The target is a LysR family transcriptional regulator from Pseudomonadota, possibly a single domain of it.

Target sequence: MKPGESATETVLVDRERTIGFMGEAGRVYSTPSMVSDVEYACLRLIQKHLPEGQSSVGGHVAVDHLAPTPLGARVRISVTVTAVDGRRVTLDARVHDAIELVGSGTHVRHVVDIARQIRRIEDKSRRLAEGDV

Starting nanobody, numbered sequentially along the chain: QVQLQESGGGLVQPGGSLRLSCAASGSSISSYDMGWYRQDPGKGRELVALISSGGRTSYAGSVKGRFTISRDNAKNTVYLEMSSLKPEDTAVYYCNAAKLKSWPVSEEFWGQGTQVTVSS

Predicted structure:
Amino acid sequence: MKPGESATETVLVDRERTIGFMGEAGRVYSTPSMVSDVEYACLRLIQKHLPEGQSSVGGHVAVDHLAPTPLGARVRISVTVTAVDGRRVTLDARVHDAIELVGSGTHVRHVVDIARQIRRIEDKSRRLAEGDV
Amino acid sequence: QVQLQESGGGLVQPGGSLRLSCAASGSSISSYDMGWYRQDPGKGRELVALISSGGRTSYAGSVKGRFTISRDNAKNTVYLEMSSLKPEDTAVYYCNAAKLKSWPVSEEFWGQGTQVTVSS
Repeated sequence: MKPGESATETVLVDRERTIGFMGEAGRVYSTPSMVSDVEYACLRLIQKHLPEGQSSVGGHVAVDHLAPTPLGARVRISVTVTAVDGRRVTLDARVHDAIELVGSGTHVRHVVDIARQIRRIEDKSRRLAEGDV
Repeated sequence: QVQLQESGGGLVQPGGSLRLSCAASGSSISSYDMGWYRQDPGKGRELVALISSGGRTSYAGSVKGRFTISRDNAKNTVYLEMSSLKPEDTAVYYCNAAKLKSWPVSEEFWGQGTQVTVSS
């Protein structure tokens, strides 16, 4: 994959993507949900360029939440590859609702072999079980 | 700093056997996870077998029971014993050394590859 690869996804701001601390009338697209939606959009873009048995894992994310989007509205998440350095992939993200830019940020992912990552996770699980946490 | 050189590839009939070797130089492999990958024409590189620095092994489902990975840290060498070979095992086989730097990033080295061809 090369710098310039991009994708746009539309997401409904459903109730699970909101947070209720300001009451029902104050439910808006939450910052954590925006981060999650950006991550998955980047994951899916990168995945289109990977052979079977590979995926990517997140290493860095920074998102500015610039404006609210109410429950029931839709957002567009546009992601673009800005750099590729071996297995390291840097992406830019822009999030719009129907009115304005509501989020922007940067995400870094690392291309990995799934089998190797699973083995590392299993090794760590064994170590944690032996360590009497 | 680890340089890897594969050997032992060649032409073999279905049902045959081969032993691949991966000789390492520049640094000891004792702290590295070692692996064998293969690449079919027109496809990406597929992980075939892994052996951790501690000696634990894992295999792709397609080769389980037929291939065996081993390491000899004293000789700085990793092996892939291949038996019951099938035409679908035809590929360039690559040796890989990997050591975790900062999760999920690994320091990683590759050999140049050795051709294995299984045909009647």

Every structure and binding outcome here comes from computation, with no experimental measurement behind it.

Round 1 tests Leu50Trp/Pro104Gln/Val105Gln, and predicted binding is weaker. In the baseline, Leu50 in CDR2 rests against target Arg116 and Arg119, while CDR3 residues Pro104 and Val105 lie on target His110, the proline also meeting Val57. The variant cannot be placed reliably. Added bulk or lost nonpolar contact could be responsible.

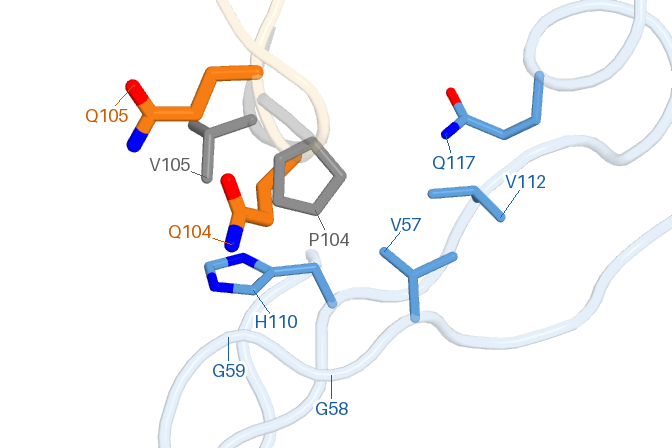
Pro104Gln/Val105Gln near target Val57, His110 and Gln117, with old side chains gray, new ones orange and target residues blue. The close-ups each come from a single predicted structure, whose polar contacts are dashed; only those that persist from model to model count as bonds in the text.

In round 2, Asp33Arg/Leu50Glu/Ala98Gln is a much poorer predicted binder. Asp33 in CDR1 forms a salt bridge with target Arg119, so arginine there probably turns attraction into repulsion. The variant also loses the leucine surface at 50 and enlarges Ala98, which only grazes target Arg116. No dependable complex emerges to separate these effects.

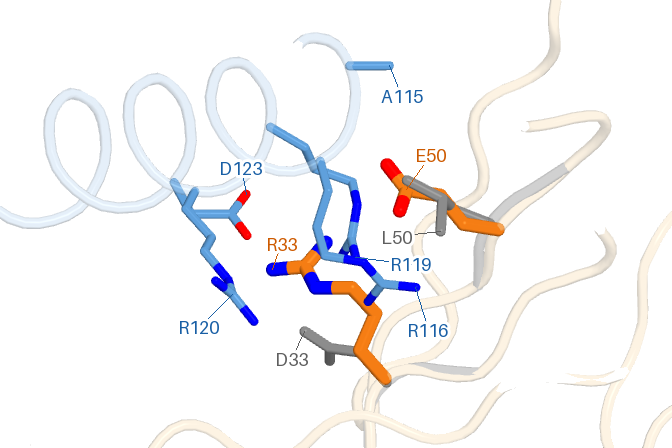
Leu50Glu/Asp33Arg, overlaid on the baseline pose, near target Arg116, Arg119 and Arg120.

Round 3 brings Ala98Glu/Val105Ile/Glu107Asp, and computed binding is essentially unchanged. Glu98 forms salt bridges with target Arg116 and Arg120, Ile105 keeps the contact with target His110, and residue 107 has no lasting partner either way. The contacts do not explain why the new bridges yield nothing, and the baseline stays.

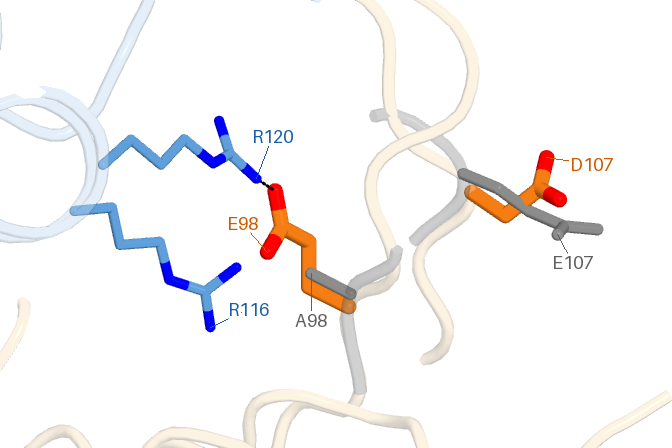
Ala98Glu/Glu107Asp with target Arg116 and Arg120.

With Ser52Lys/Pro104Tyr/Glu108Gln in round 4, computed binding goes down sharply. The pose is uncertain, and each mutation is suspect. Lys52 puts positive charge where serine brushes target Arg119, Tyr104 replaces the compact proline on target Val57 and His110, and Gln108 lacks the charge for a salt bridge to target Arg87.

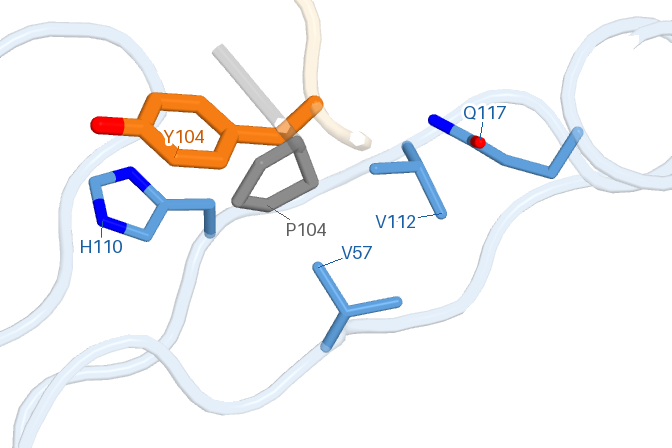
Pro104Tyr beside target Val57, His110, Val112 and Gln117.

Round 5, Asp33Leu/Ser58Pro/Asn96Pro, comes out far behind in the prediction. It removes the side chains that form a salt bridge to target Arg119 (Asp33) and a hydrogen bond to target Arg116 (Asn96). The prolines may also distort the backbone, although no trustworthy pose is available to check.

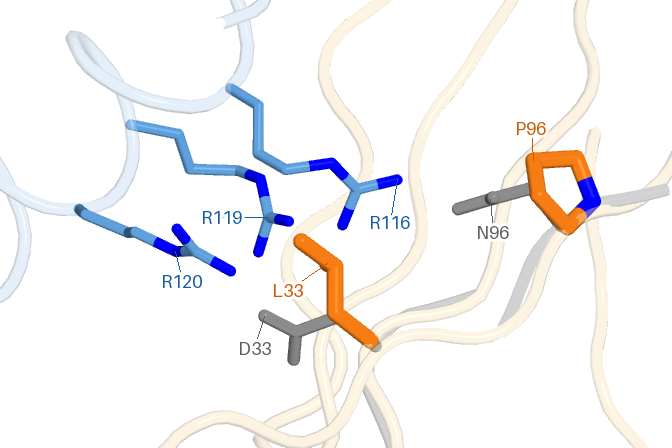
Asp33Leu/Asn96Pro, overlaid on the baseline pose, near target Arg116, Arg119 and Arg120.

Round 6 tries Asn96Ile alone, which is predicted to weaken binding. Isoleucine cannot keep the hydrogen bond to target Arg116, and the model finds no convincing placement. Its stiff, branched shape may be unable to offer another contact in exchange.

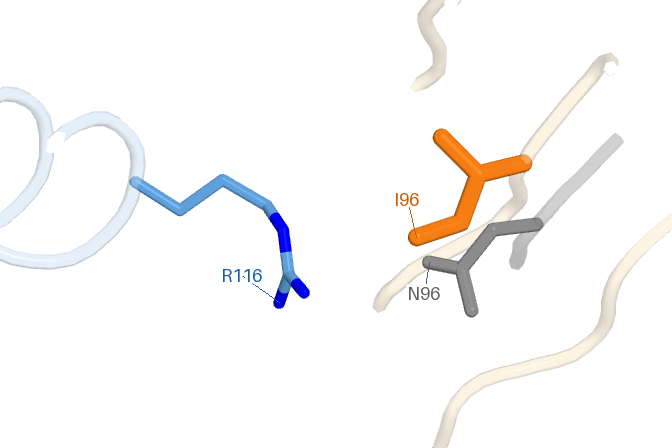
Asn96Ile next to target Arg116.

In round 7, Ser58Asp is predicted to strengthen binding. This CDR2 position goes from a glancing contact with target Arg119 to a salt bridge, the likely source of the gain. Elsewhere, binder Glu108 gains a bridge to target Arg116, and binder Arg56 loses its bridge to target Asp123. Asp58 joins the baseline.

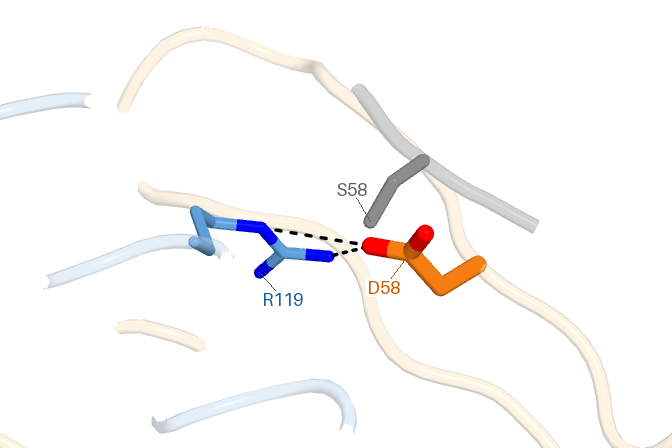
Ser58Asp next to target Arg119.

Round 8 combines Ser52Thr/Ala98Asp/Leu100Trp and gives a poorer predicted binder. Asp98 bridges to target Arg116 and Arg120, but Thr52 drifts off target Arg119, and binder Ser106 loses its hydrogen bond to Arg120. Trp100, in CDR3, reaches only Arg120, as leucine did. The losses apparently outweigh the new charge pairing.

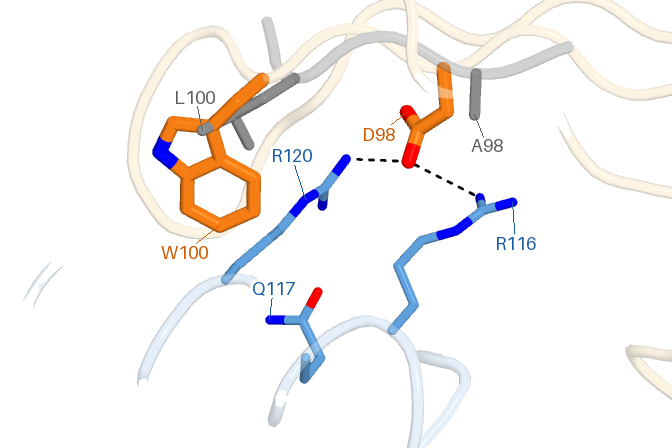
Ala98Asp/Leu100Trp with target Arg116, Gln117 and Arg120.

For Ser52Thr/Asn96Met/Leu100Trp in round 9, predicted binding is stronger. Thr52 now stays on target Arg119, Met96 trades a hydrogen bond for packing against target Arg116, and Trp100 spreads across target Arg116, Gln117 and Arg120. Binder Leu47 also meets Arg116, and backbone hydrogen bonds link binder Arg45 to target Gln54 and binder Lys101 to Arg120, although the Ser106 bond is lost.

Arginine offers a long aliphatic stem and a flat tip, which plausibly suit flexible methionine and a broad aromatic ring. This set differs from round 8 only at 96 and 98, so those positions appear to influence how the tryptophan settles. All three mutations carry forward.

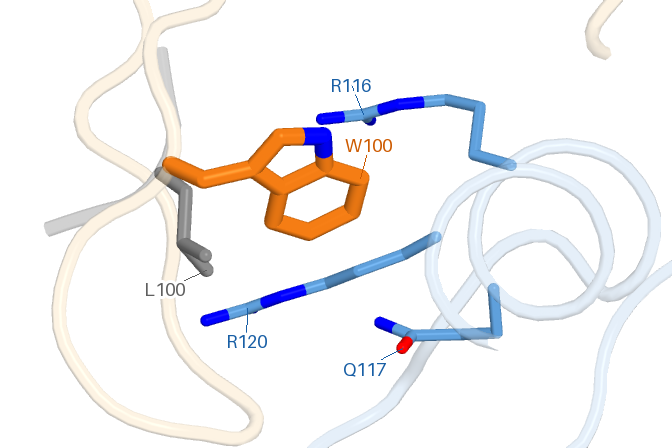
Leu100Trp with target Arg116, Gln117 and Arg120.

Round 10 makes Arg56Asn/Val105Ser, and computed binding goes down. Asn56 removes a positive charge near target Arg119 and Arg126, but also a salt bridge to target Glu122. Ser105 leaves target His110 and makes a backbone hydrogen bond to target Arg120. Although binder Asp33 gains a bridge to target Arg116, binder Tyr37, Leu47 and Met96 all lose contacts with that arginine, which may be the larger cost.

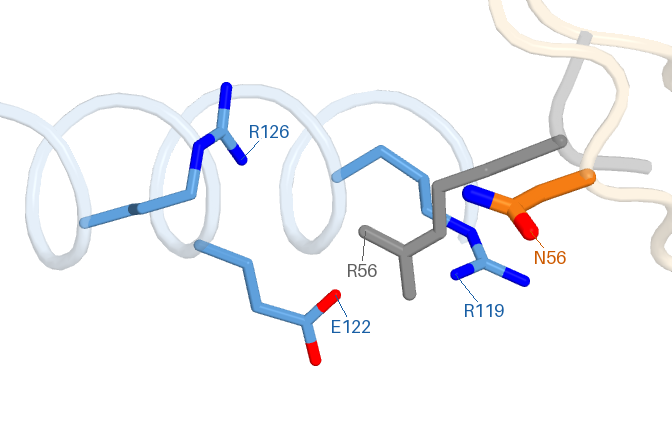
Arg56Asn near target Arg119, Glu122 and Arg126.

Round 11 isolates Val105Ser, which comes out behind in the prediction. Packing on target His110 again gives way to a backbone bond with target Arg120, and binder Tyr37 again loses its hydrogen bond to target Arg116. On this baseline, the serine alone could account for round 10.

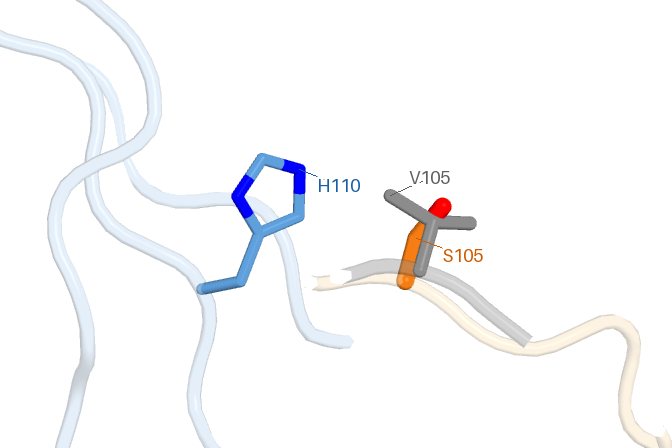
Val105Ser beside target His110.

In round 12, Ala98Asp/Val105Ser/Glu107Asp comes out ahead in the prediction and becomes the baseline. Asp98 forms a salt bridge with target Arg116, Ser105 makes its backbone bond to target Arg120, and Asp107 stays unengaged. Binder Trp100 shifts from Arg116 toward target Arg119 and Asp123, while binder Asp33 takes over the Arg119 bridge from Asp58. Both Asp98 and Ser105 have appeared in weaker predicted binders, so their value seems to depend on their neighbors.

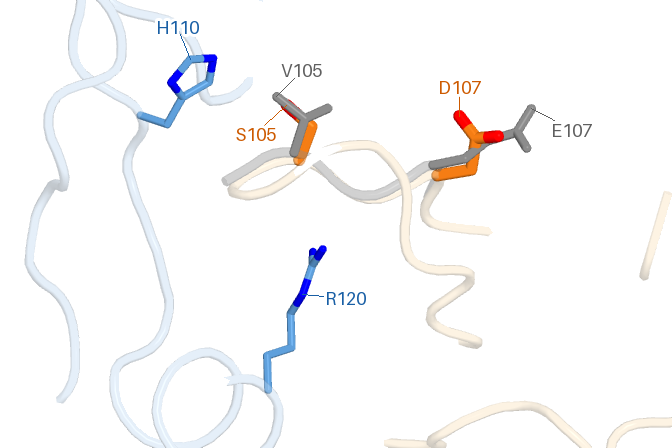
Val105Ser/Glu107Asp with target His110 and Arg120.

Round 13, Asp58Ser/Asp98Glu/Asp107Glu, is predicted to weaken binding greatly. Ser58 hydrogen-bonds to target Arg119, Glu98 keeps the bridge to target Arg116, and Glu107 has no steady partner. However, binder Leu47 comes off target Asp113 and Arg116, binder Thr52 leaves Arg119, and binder Arg56 approaches the like-charged target Arg126. Lost charge at 58 or extra length at 98 may unsettle the fit.

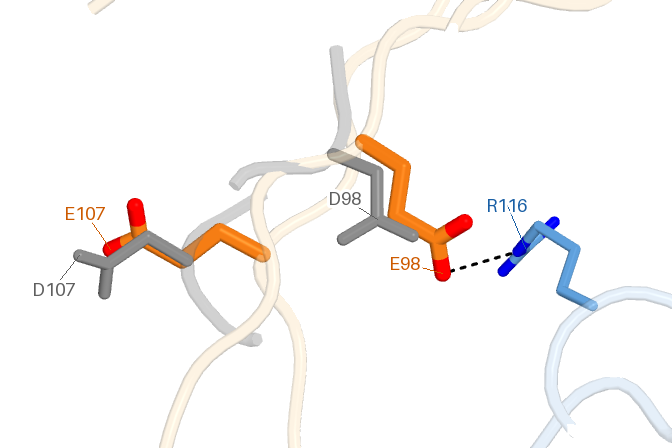
Asp98Glu/Asp107Glu with target Arg116.

Round 14 tests Pro104Tyr by itself, and predicted binding is far weaker. With the proline gone from target Val57 and His110, the complex cannot be modelled with confidence. The small, rigid ring probably both fits this patch and shapes CDR3.

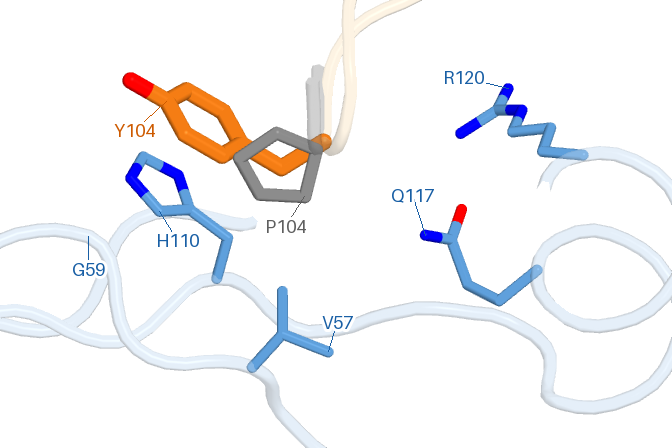
Pro104Tyr near target Val57, His110, Gln117 and Arg120.

In round 15, Asp33Glu/Leu50Ile/Trp100Phe sends computed binding steeply down. Glu33 bridges to target Arg116, Arg119 and Arg120, and Ile50 stays on Arg116. Phe100 holds Arg120 but gives up the tryptophan's reach to Arg119 and target Asp123. Binder Met96 also leaves Arg116, and binder Lys101 loses its backbone bond to Arg120. Extra salt bridges seem unable to replace close packing.

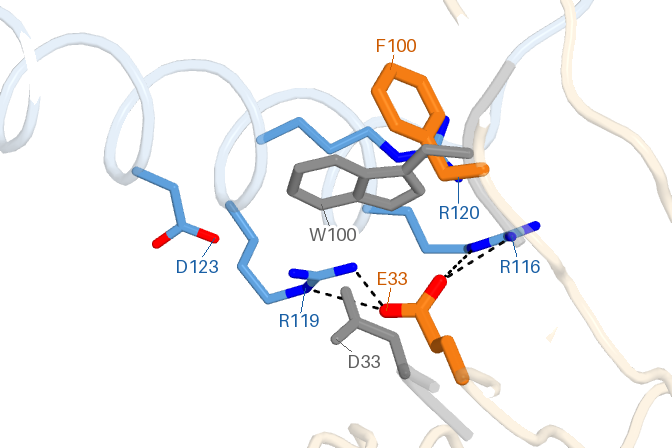
Asp33Glu/Trp100Phe with target Arg116, Arg119, Arg120 and Asp123.

Asp98Ser, in round 16, yields a poorer predicted binder. The salt bridge to target Arg116 becomes a hydrogen bond, and binder Asp33 and Trp100 both lose target Arg119, though binder Asp58 regains it. In this setting, the aspartate appears to help hold the surrounding contacts in place.

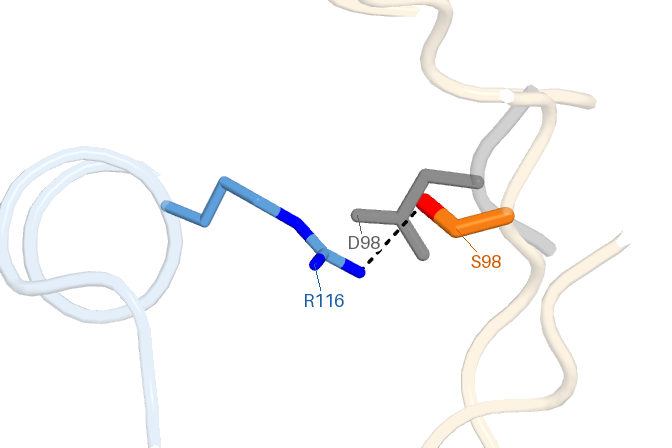
Asp98Ser next to target Arg116.

Round 17 introduces Met96Asn/Trp100Gly/Trp103Tyr, which falls far behind in the prediction. It replaces the methionine on target Arg116, strips away the ring covering target Arg119, Arg120 and Asp123, and shrinks the one on target Val57 and Arg120. No reliable pose remains, plausibly because so much CDR3 surface disappears together.

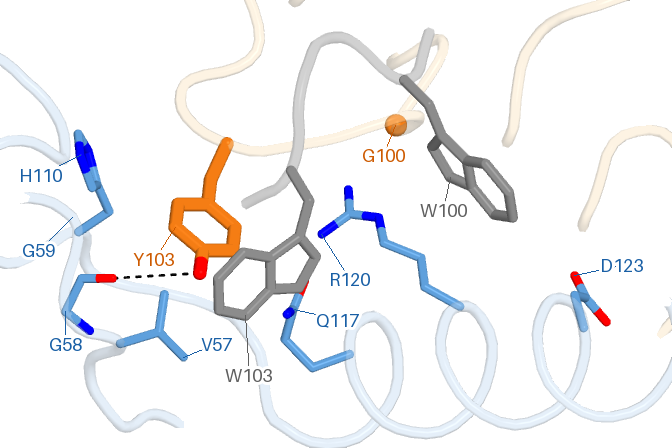
Trp103Tyr/Trp100Gly near target Val57, Gln117, Arg120 and Asp123.

With Arg56Asn/Ser102Thr in round 18, computed binding goes up. Asn56 makes no lasting contact, giving up the bridge to target Glu122 but removing a positive charge near target Arg119. Thr102, like serine, only skims target Arg120. Relief of repulsion is a reasonable inference, although neither mutation is tested alone. Both are kept.

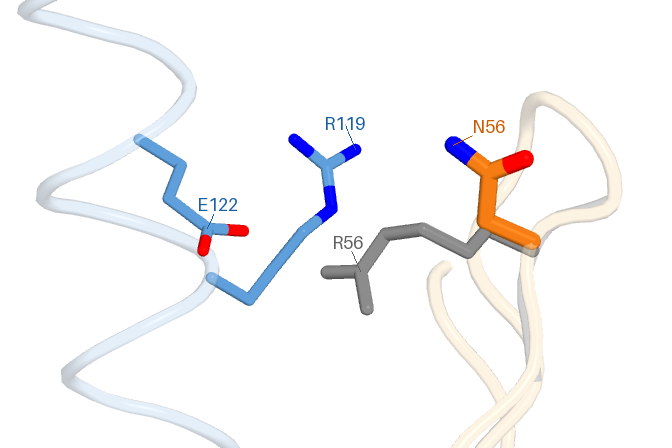
Arg56Asn near target Arg119 and Glu122.

The round 18 design is the best overall, with a confidently modelled interface and much stronger predicted binding than the start. It carries Ser52Thr/Arg56Asn/Ser58Asp/Asn96Met/Ala98Asp/Leu100Trp/Ser102Thr/Val105Ser/Glu107Asp.

Final sequence: QVQLQESGGGLVQPGGSLRLSCAASGSSISSYDMGWYRQDPGKGRELVALITSGGNTDYAGSVKGRFTISRDNAKNTVYLEMSSLKPEDTAVYYCMADKWKTWPSSDEFWGQGTQVTVSS

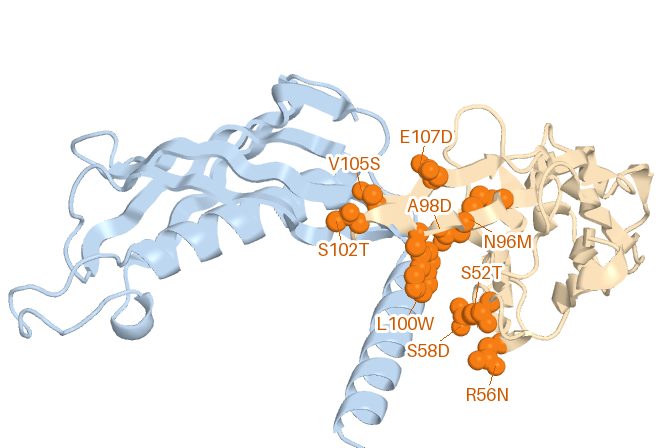
The final complex, with the target pale blue, the binder pale orange and side chains that differ from the start as orange spheres.

The predictions favor a binder that meets the target's helical Arg116, Arg119 and Arg120 with both negative charge and close packing. Binder Asp33 pairs with Arg119, Asp98 with Arg116, and Glu108 with Arg116 and target Arg87. Aspartate is also favored at 58, although its bridge does not persist. Binder Leu47, Leu50 and Met96 supply nonpolar surface around Arg116, Tyr37 hydrogen-bonds to it and to target Asp113, and Thr52 rests on Arg119.

In CDR3, the models favor large aromatics: Trp100 across target Arg119, Arg120 and Asp123, and Trp103 against target Val57 and Arg120. They favor compact Pro104 on target Val57 and His110, while serine at 105 is favored only in combination. They argue against tyrosine at 104, isoleucine at 96 and serine at 98 and, less directly, against smaller side chains at 100, positive charge facing the arginines, and salt bridges gained at the expense of packing.